# Fitting a nanobody to an N-acetyltransferase domain

A surface that mixes oily side chains, charges and exposed backbone is awkward to bind: hydrophobic groups need covering, while buried polar groups need partners to replace the water they lose. This site, on an N-acetyltransferase domain-containing protein from Desulfobulbaceae, posed both demands to a nanobody. The structures below were modelled, and every gain, loss or lack of effect was estimated by computation, not measured.

Target sequence: MVAAVNFRPATPEDIPLLAGHHRMMFEEMRALNNTITPADSCCCPGRSITGSAHSPAQFLSAPVPDFDKLEASMRKKLSLQMADGSCIAWIAESDRPVASGGVSMISTVPVPEDPTLEIAFLHSVFTEKKMRNQGIASAILDRLLDHCRQKGIKRVQLNAGEAGRRVYRKKGFQALDGVMLCWL

Starting nanobody: QVQLVESGGGLVQAGGSLRLSCAASGFTFSTNAMGWYRQAPGKEREFVAAIEWDGVFTYYADSVKGRFTISRDNAKNTVYLQMNSLKPEDTAVYYCAVVKGFKLTSVSNAAYWGQGTQVTVSS

Computed backbone of the complex, before any changes:
Amino acid sequence: MVAAVNFRPATPEDIPLLAGHHRMMFEEMRALNNTITPADSCCCPGRSITGSAHSPAQFLSAPVPDFDKLEASMRKKLSLQMADGSCIAWIAESDRPVASGGVSMISTVPVPEDPTLEIAFLHSVFTEKKMRNQGIASAILDRLLDHCRQKGIKRVQLNAGEAGRRVYRKKGFQALDGVMLCWL
Amino acid sequence: QVQLVESGGGLVQAGGSLRLSCAASGFTFSTNAMGWYRQAPGKEREFVAAIEWDGVFTYYADSVKGRFTISRDNAKNTVYLQMNSLKPEDTAVYYCAVVKGFKLTSVSNAAYWGQGTQVTVSS
Repeated sequence: MVAAVNFRPATPEDIPLLAGHHRMMFEEMRALNNTITPADSCCCPGRSITGSAHSPAQFLSAPVPDFDKLEASMRKKLSLQMADGSCIAWIAESDRPVASGGVSMISTVPVPEDPTLEIAFLHSVFTEKKMRNQGIASAILDRLLDHCRQKGIKRVQLNAGEAGRRVYRKKGFQALDGVMLCWL
Repeated sequence: QVQLVESGGGLVQAGGSLRLSCAASGFTFSTNAMGWYRQAPGKEREFVAAIEWDGVFTYYADSVKGRFTISRDNAKNTVYLQMNSLKPEDTAVYYCAVVKGFKLTSVSNAAYWGQGTQVTVSS
């Protein structure tokens, strides 16, 4: 028997849940990267930063992650940006929350195809393992993209983990070549 | 031409309630965010509440949370502000506006101001 799933907008009272899902997403991505066999391990810098999960080489050369600080920073961001509308999120629930996702507005530079100075950055899309492959992430994405369309946004960007790329391509996302990262 | 007409203001005792209305015309109301703002004598106009085009997301200034409720009726092209538990500090001219952009609490994103309605809360 499949439990009914309901979707609702997030409110500031949901910030602990949203920040926790954001943390869990990164913890899971790091655990998956750490299961790479020793023969496949590489000390070289990672090739791709274009919205994909960081490679094992990037973890070797990057600062050691502090997931407590990550979650605290995310709570601070959500507190500021959900209060003024520059970040919104949706939650999927059955008997309790099982998934969430958010989008934030970011200042950027104009491009020929879009001379506006803002993009939407889609982030923190997470579905609990037991609830995956039921279209929940896709339904959250539809709501986030619909919000962006209504606000007149022309560009939506994200960093895609390996597991999410198929869903994002079905929503019209294309991988961009040429994104570069430097740790300072 | 965009027109926003506020109504429902008046004199009320502290602890009382008022419901403000803002009738909109001259633009597609159902695709625009709307906000309420207020200006006390000698002060700058400040944000009170905002509501997205479909009513799904709402925003409130800290000073009014739990006391005021913004709502909209897209069939009537009207946005409302239910004001409960009024305090003398709520005395101001209240304005509605169309809110442009994504930061709905910023006064700088509000446009097409109405003429305002006076709310006076006596102690």

Numbering runs sequentially along each chain, without an antibody scheme. At the start, the binder's CDR2 loop lay across the target's strand residues Pro9, Ile88 and Trp90 and a helix bearing His147, Gln150 and Lys151. CDR3 reached the target's Asp84, Met105, Lys151 and Ile153.

In each round, a script swapped binder residues in the template, the best design so far, and the variant was compared with that template. Swapped residues always belong to the binder, and their contact partners to the target.

## 1. Position 54

The first swap put glutamine in place of Asp54, a CDR2 residue with no steady target contact. It was predicted to be beneficial, and the variant became the template.

Gln54 lay against the target's His147 and Gln150 and hydrogen-bonded to the histidine, probably helped by its longer reach. The binder's Ser30 and Trp53 gained hydrogen bonds to the same helix, although its Glu52 lost a salt bridge to the target's Lys151.

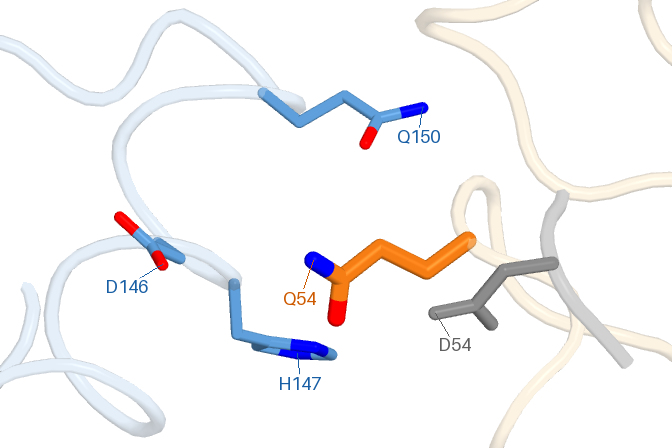
Glutamine (orange) in place of Asp54 (gray), with the target's Asp146, His147 and Gln150 in blue. These views use one predicted model apiece and draw its polar contacts as dashes; a bond that most other predictions lack is treated as absent in the text.

## 2. Position 30

Next came leucine in place of Ser30 in CDR1, whose backbone hydrogen-bonded to the target's Gln150. The calculation strongly disfavored it, and serine stayed.

Leu30 had no steady partner, and the binder's Trp53 lost its hydrogen bonds to the helix. The bulkier side chain may have nudged both loops out of position.

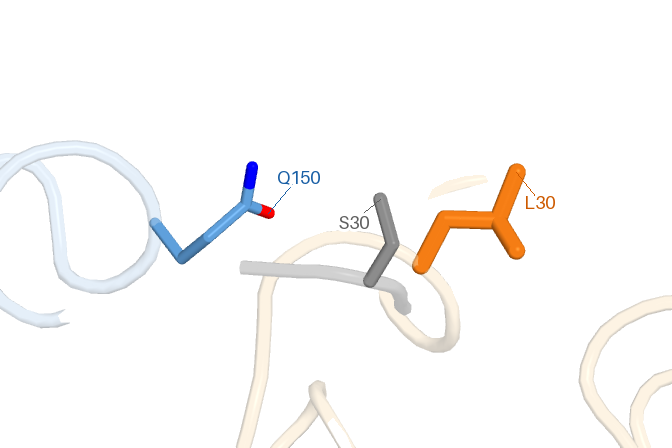
Leucine in place of Ser30, near the target's Gln150.

## 3. Positions 30, 57 and 103

This round combined threonine in place of Ser30, aspartate in place of Phe57 and asparagine in place of Lys103. Ser30 bonded to the target's Gln150, Phe57 (CDR2) covered Pro9, Ile88 and Trp90, and Lys103 (CDR3) touched Asp84.

The variant was a much poorer predicted binder and was dropped. No reliable complex emerged. Putting a carboxylate on a hydrophobic patch was plausibly costly, but no swap was isolated.

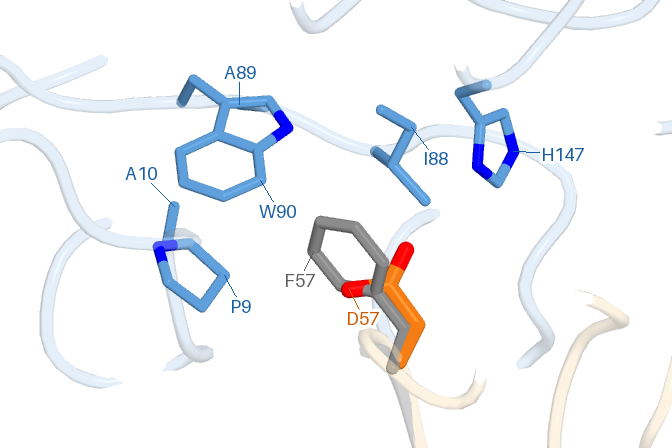
Aspartate in place of Phe57, laid onto the template's pose near the target's Pro9, Ile88 and Trp90.

## 4. Position 102

Threonine was tried in place of Phe102, a CDR3 residue nestled among the target's Met105, Glu118, Lys151 and Ile153. The swap was predicted to be severely damaging and was not kept.

The model found no dependable binding arrangement. Short, polar threonine presumably could not fill the space the ring had occupied, suggesting that Phe102 was an anchor.

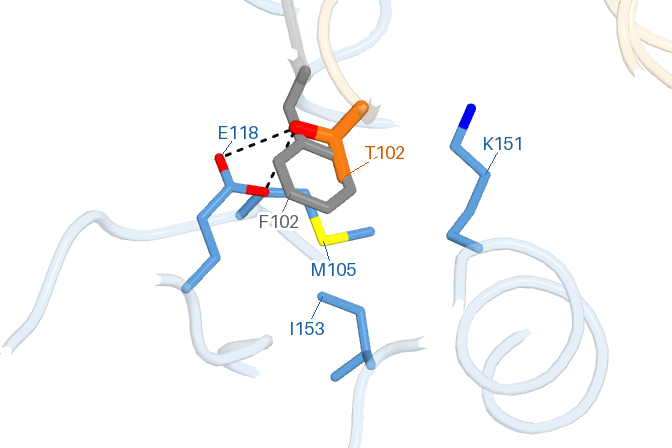
Threonine in place of Phe102, with the target's Met105, Glu118, Lys151 and Ile153.

## 5. Positions 31, 56 and 107

The variant carried serine in place of Thr31, isoleucine in place of Val56 and isoleucine in place of Val107. Thr31 (CDR1) bonded through its backbone to the target's Lys151, Val56 (CDR2) touched Pro9 and Trp90, and Val107 (CDR3) had no steady partner.

It came out ahead in the prediction, and all three swaps entered the template. Ser31 kept the backbone bond, rested against Lys151 and added a hydrogen bond to Gln150's backbone. Ile56 retained valine's partners, while Ile107 stayed uninvolved. Either the new bond or a fuller hydrophobic fit could have helped.

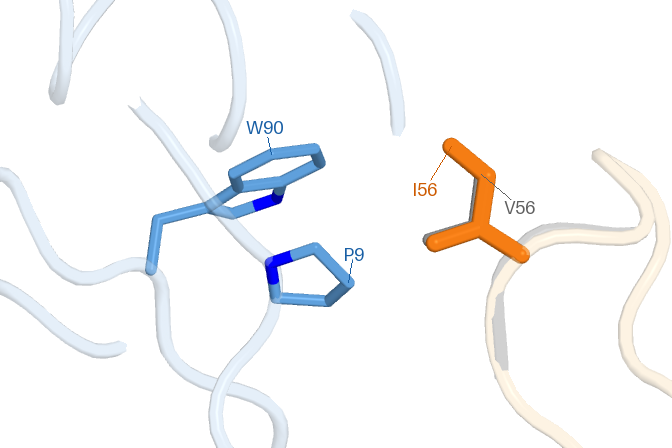
Isoleucine in place of Val56, beside the target's Pro9 and Trp90.

## 6. Positions 54, 102 and 104

Here aspartate went in place of Gln54, tryptophan in place of Phe102 and proline in place of Leu104. Gln54 engaged the target's His147 and Gln150. Phe102, besides filling its pocket, bonded backbone to backbone with Ser86, as Leu104 in CDR3 did with Asp84.

The combination was predicted to be highly deleterious and was discarded. Trp102 made extensive contacts, but Asp54 held nothing steadily, and the binder's Ser30 and Ser31 lost their hydrogen bonds. Pro104, which lacks an amide hydrogen, only grazed Asp84. These losses may have outweighed anything tryptophan offered.

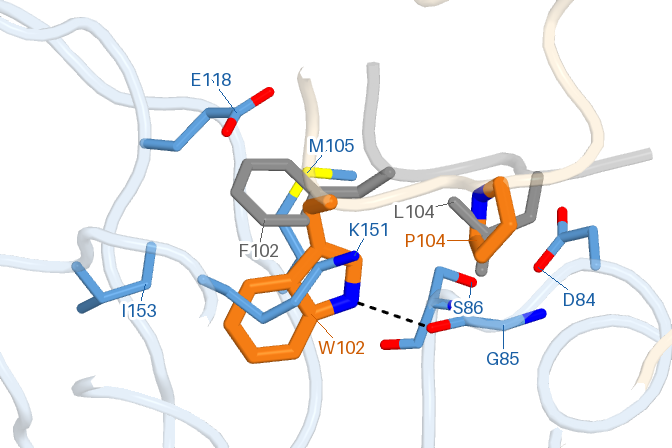
Tryptophan in place of Phe102 and proline in place of Leu104, near the target's Asp84, Ser86, Met105 and Ile153.

## 7. Position 53

Tyrosine was put in place of Trp53 in CDR2, which lay along the target's His147, Gln150 and Lys151 and hydrogen-bonded to the first two. The variant came out far behind in the prediction, so tryptophan remained.

Tyr53 touched the same residues and kept the His147 bond, but the bond to Gln150 vanished, along with those from the binder's Ser30 and Ser31. The larger indole ring may have held both loops in register with the helix.

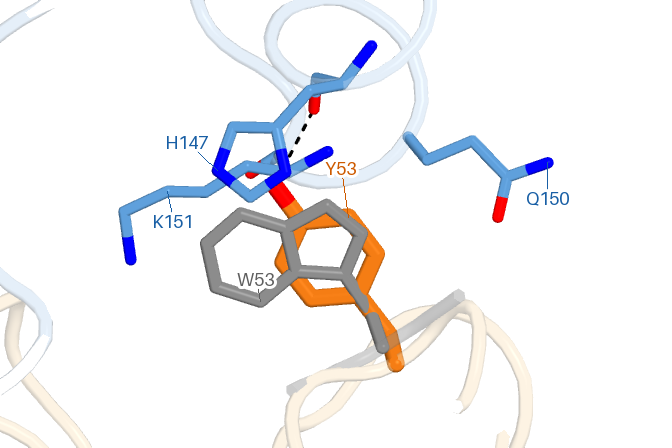
Tyrosine in place of Trp53, against the target's His147, Gln150 and Lys151.

## 8. Positions 32 and 59

This round paired glutamate in place of Asn32 with tryptophan in place of Tyr59. Asn32 (CDR1) only brushed the target's Lys151, while Tyr59 (CDR2) rested on Ala83, Asp84 and Gly85.

The calculation favored the pair, and both were carried forward. Glu32 formed a salt bridge with Lys151. Trp59 hydrogen-bonded to Met82's backbone and covered Gly85 and Ile88, and the binder's Thr105 gained a backbone bond to Asp84. Charge pairing and a broader ring both plausibly contributed, though neither was tested alone.

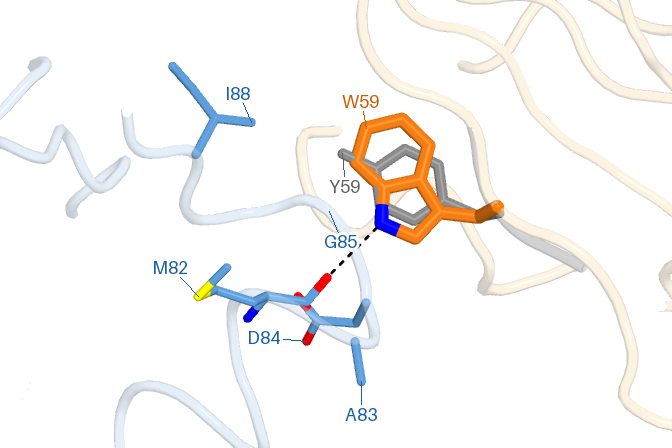
Tryptophan in place of Tyr59, near the target's Met82, Gly85 and Ile88.

## 9. Position 57

Leucine was tested in place of Phe57, the ring over the target's Pro9, Ile88 and Trp90. The result was a poorer predicted binder, and the template stood.

Leu57 no longer reached Trp90, and the binder's Trp59 lost touch with Ile88. Hydrophobicity alone seemed insufficient without the ring's size and shape.

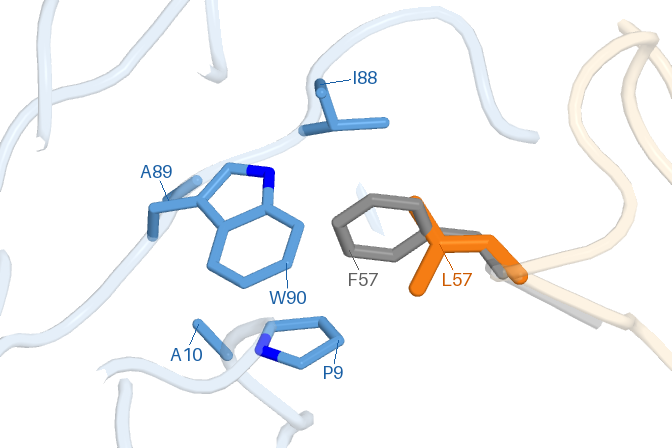
Leucine in place of Phe57, with the target's Pro9, Ile88 and Trp90.

## 10. Position 103

Arginine went in place of Lys103, which leaned against the target's Asp84. The swap was predicted to be neutral, and lysine was retained.

Arg103 kept that contact and added a salt bridge to Asp84. The cost of pulling charges out of water may have offset their attraction.

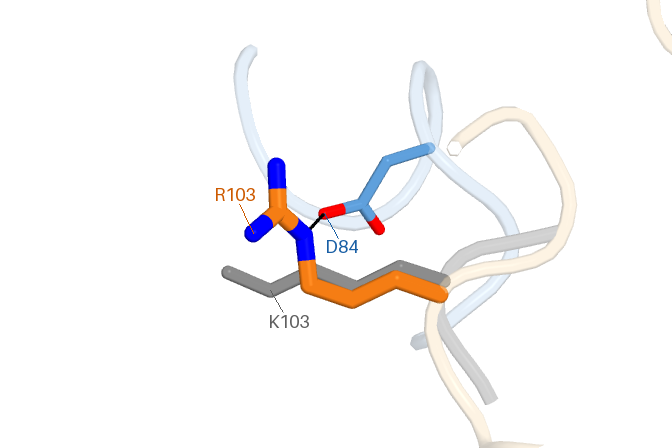
Arginine in place of Lys103, beside the target's Asp84.

## 11. Positions 57 and 104

Serine in place of Phe57 came with isoleucine in place of Leu104. Phe57 covered the target's Pro9, Ile88 and Trp90, while Leu104 touched Gly85 and bonded to Asp84's backbone.

Strongly disfavored by the calculation, the pair was rejected. The binder's placement became uncertain. Serine probably left the hydrophobic patch bare, though isoleucine's branching might also have disturbed CDR3.

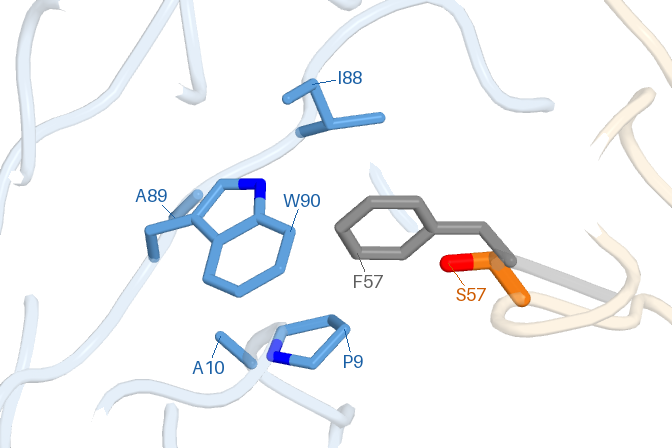
Serine in place of Phe57, near the target's Pro9, Ile88 and Trp90.

## 12. Positions 30, 57 and 59

The swaps were tyrosine in place of Ser30, leucine in place of Phe57 and phenylalanine in place of Trp59. The old residues engaged, respectively, the target's Gln150, its hydrophobic patch, and Met82, Gly85 and Ile88.

Together they were predicted to be very damaging and were set aside. No trustworthy complex was obtained. Leu57 had already been disfavored alone, and added bulk at position 30 or the loss of Trp59's hydrogen bond may have compounded the problem.

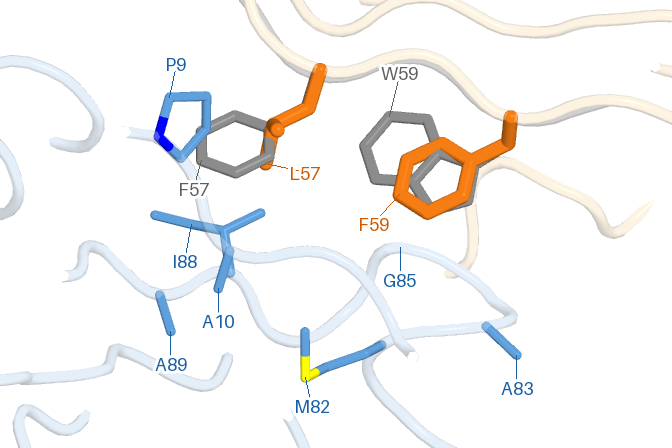
Leucine in place of Phe57 and phenylalanine in place of Trp59, laid onto the template's pose near the target's Pro9, Met82 and Ile88.

## 13. Positions 30 and 57

Threonine in place of Ser30, the partner of the target's Gln150, accompanied tyrosine in place of Phe57, the cover for Pro9, Ile88 and Trp90. This variant came out behind in the prediction and was not adopted.

Thr30 preserved the backbone bond, and Tyr57 hydrogen-bonded to Trp90 and Ala89's backbone. However, the binder's Trp59 lost Ile88, and its Phe102 lost Lys151 and Ile153. Accommodating the new hydroxyl may have loosened packing elsewhere, although threonine could share the blame.

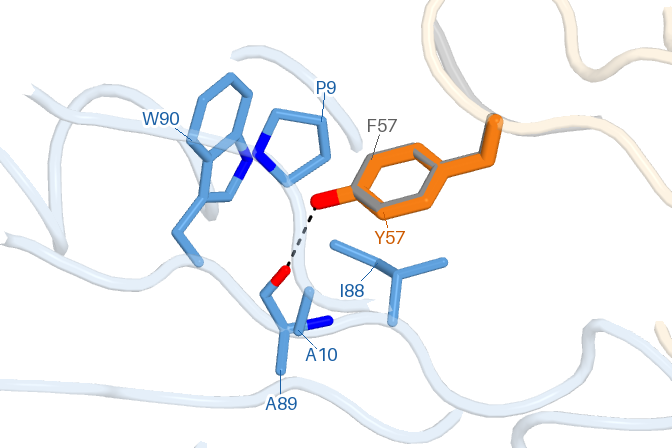
Tyrosine in place of Phe57, with the target's Pro9, Ile88, Ala89 and Trp90.

## 14. Positions 53, 54 and 57

CDR2 received aspartate in place of Trp53, asparagine in place of Gln54 and methionine in place of Phe57. The first two gripped the target's helix around His147 and Gln150, and the third covered the hydrophobic patch.

This was a far poorer predicted binder, leaving the template unchanged. The binder shifted on the target. Met57 kept phenylalanine's partners, but Asp53 held only Gln150, Asn54 nothing steadily, and the bonds from the binder's Ser30 and Ser31 disappeared. Shortening both helix-facing side chains was a likely cause.

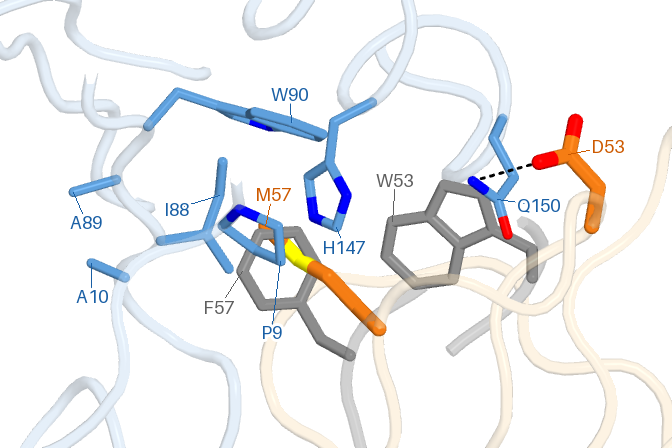
Aspartate in place of Trp53 and methionine in place of Phe57, near the target's Pro9, Trp90, His147 and Gln150.

## 15. Position 53

Asparagine was tried in place of Trp53, which spanned the target's His147, Gln150 and Lys151. The prediction placed it far behind, and it was not kept.

Asn53 bonded to Gln150's backbone and touched Lys151 but lost His147. As with tyrosine, the binder's Ser30 and Ser31 lost their hydrogen bonds, again suggesting that tryptophan positioned its neighbors.

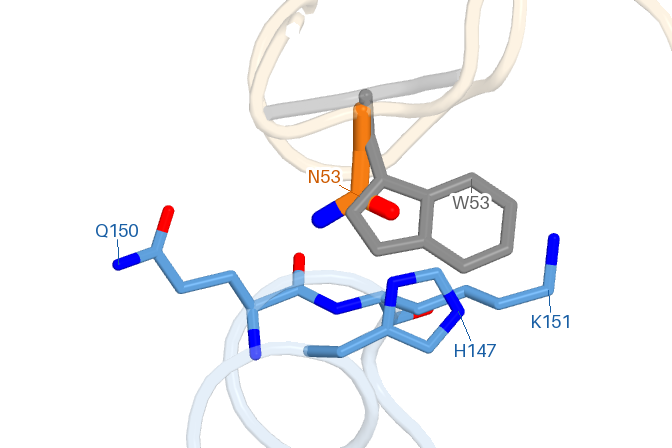
Asparagine in place of Trp53, beside the target's His147, Gln150 and Lys151.

## 16. Positions 56, 57 and 104

This variant had glutamine in place of Ile56, leucine in place of Phe57 and arginine in place of Leu104. Ile56 and Phe57 shared the target's Pro9 and Trp90, while Leu104 adjoined Asp84 and Gly85.

The set was predicted to be strongly deleterious and was dropped. The model could not place the binder reliably. Weakened hydrophobic cover was a plausible reason, with arginine's part unknown.

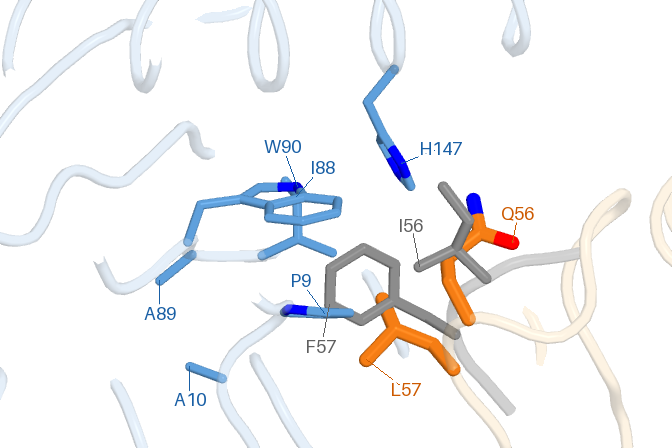
Glutamine in place of Ile56 and leucine in place of Phe57, near the target's Pro9, Ile88 and Trp90.

## 17. Positions 57 and 103

Glutamine went in place of Phe57, over the target's hydrophobic patch, and isoleucine in place of Lys103, beside its Asp84. The calculation heavily disfavored the pair, and the template stayed.

No convincing complex formed. Each swap arguably mismatched its surroundings, putting a polar group on an oily surface and an oily group beside a charge.

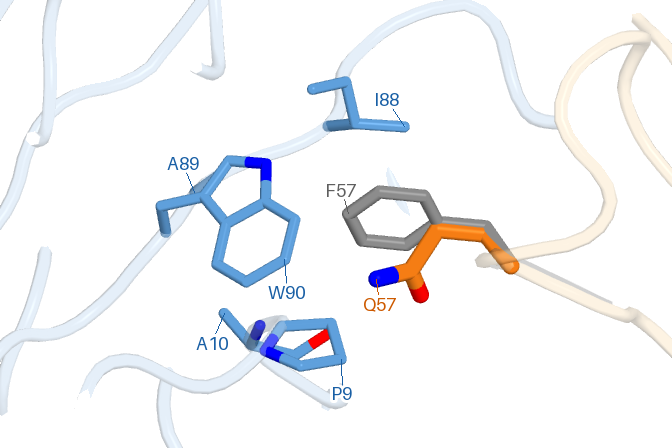
Glutamine in place of Phe57, laid onto the template's pose near the target's Pro9, Ile88 and Trp90.

## 18. Positions 31, 53 and 54

The swaps were threonine in place of Ser31, serine in place of Trp53 and phenylalanine in place of Gln54. All three old residues hydrogen-bonded to the target's helix, among His147, Gln150 and Lys151.

The variant was predicted to be a much poorer binder and was rejected. Its binding arrangement was unresolved. Losing Trp53 might have sufficed, given rounds 7 and 15, but the other swaps could have contributed.

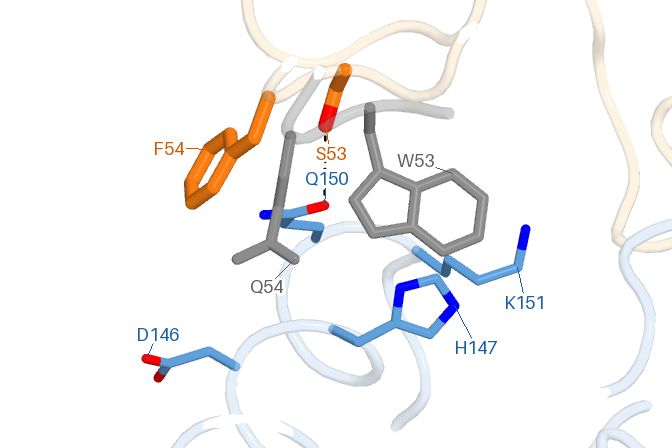
Serine in place of Trp53 and phenylalanine in place of Gln54, near the target's His147, Gln150 and Lys151.

## The resulting design

The best design was the template from round 8, carrying Ser31, Glu32, Gln54, Ile56, Trp59 and Ile107. It was a far better predicted binder than the start, with a confidently modelled interface.

Final nanobody: QVQLVESGGGLVQAGGSLRLSCAASGFTFSSEAMGWYRQAPGKEREFVAAIEWQGIFTWYADSVKGRFTISRDNAKNTVYLQMNSLKPEDTAVYYCAVVKGFKLTSISNAAYWGQGTQVTVSS

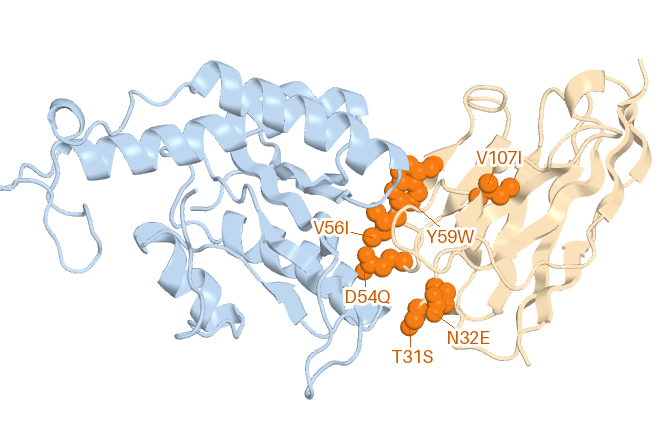
The whole final complex, with the target pale blue, the binder pale orange and side chains that differ from the start as orange spheres.

## What this target wants

At the target's His147, Gln150 and Lys151, the predictions favored a large ring surrounded by hydrogen bonds: the binder's Trp53, a long, neutral Gln54 and a small Ser30. Ser31 and Glu32, the latter pairing with Lys151, belonged to favored combinations.

On the hydrophobic surfaces, they favored the binder's Phe57 over the target's Pro9, Ile88 and Trp90, and its Phe102 against Met105 and Ile153. Ile56 and Trp59 flanked Phe57, though neither was assessed alone. Beside the target's Asp84, binder positions 104 and 105 supplied backbone hydrogen bonds, and lysine and arginine served about equally at 103.

The predictions argued against shrinking the binder's rings at 53, 57 or 102 and against bulk at 30. Less certainly, they disfavored polar groups at 56 or 57 and proline at 104. An extra hydrogen bond or salt bridge did not guarantee a predicted gain, particularly when neighboring contacts were lost.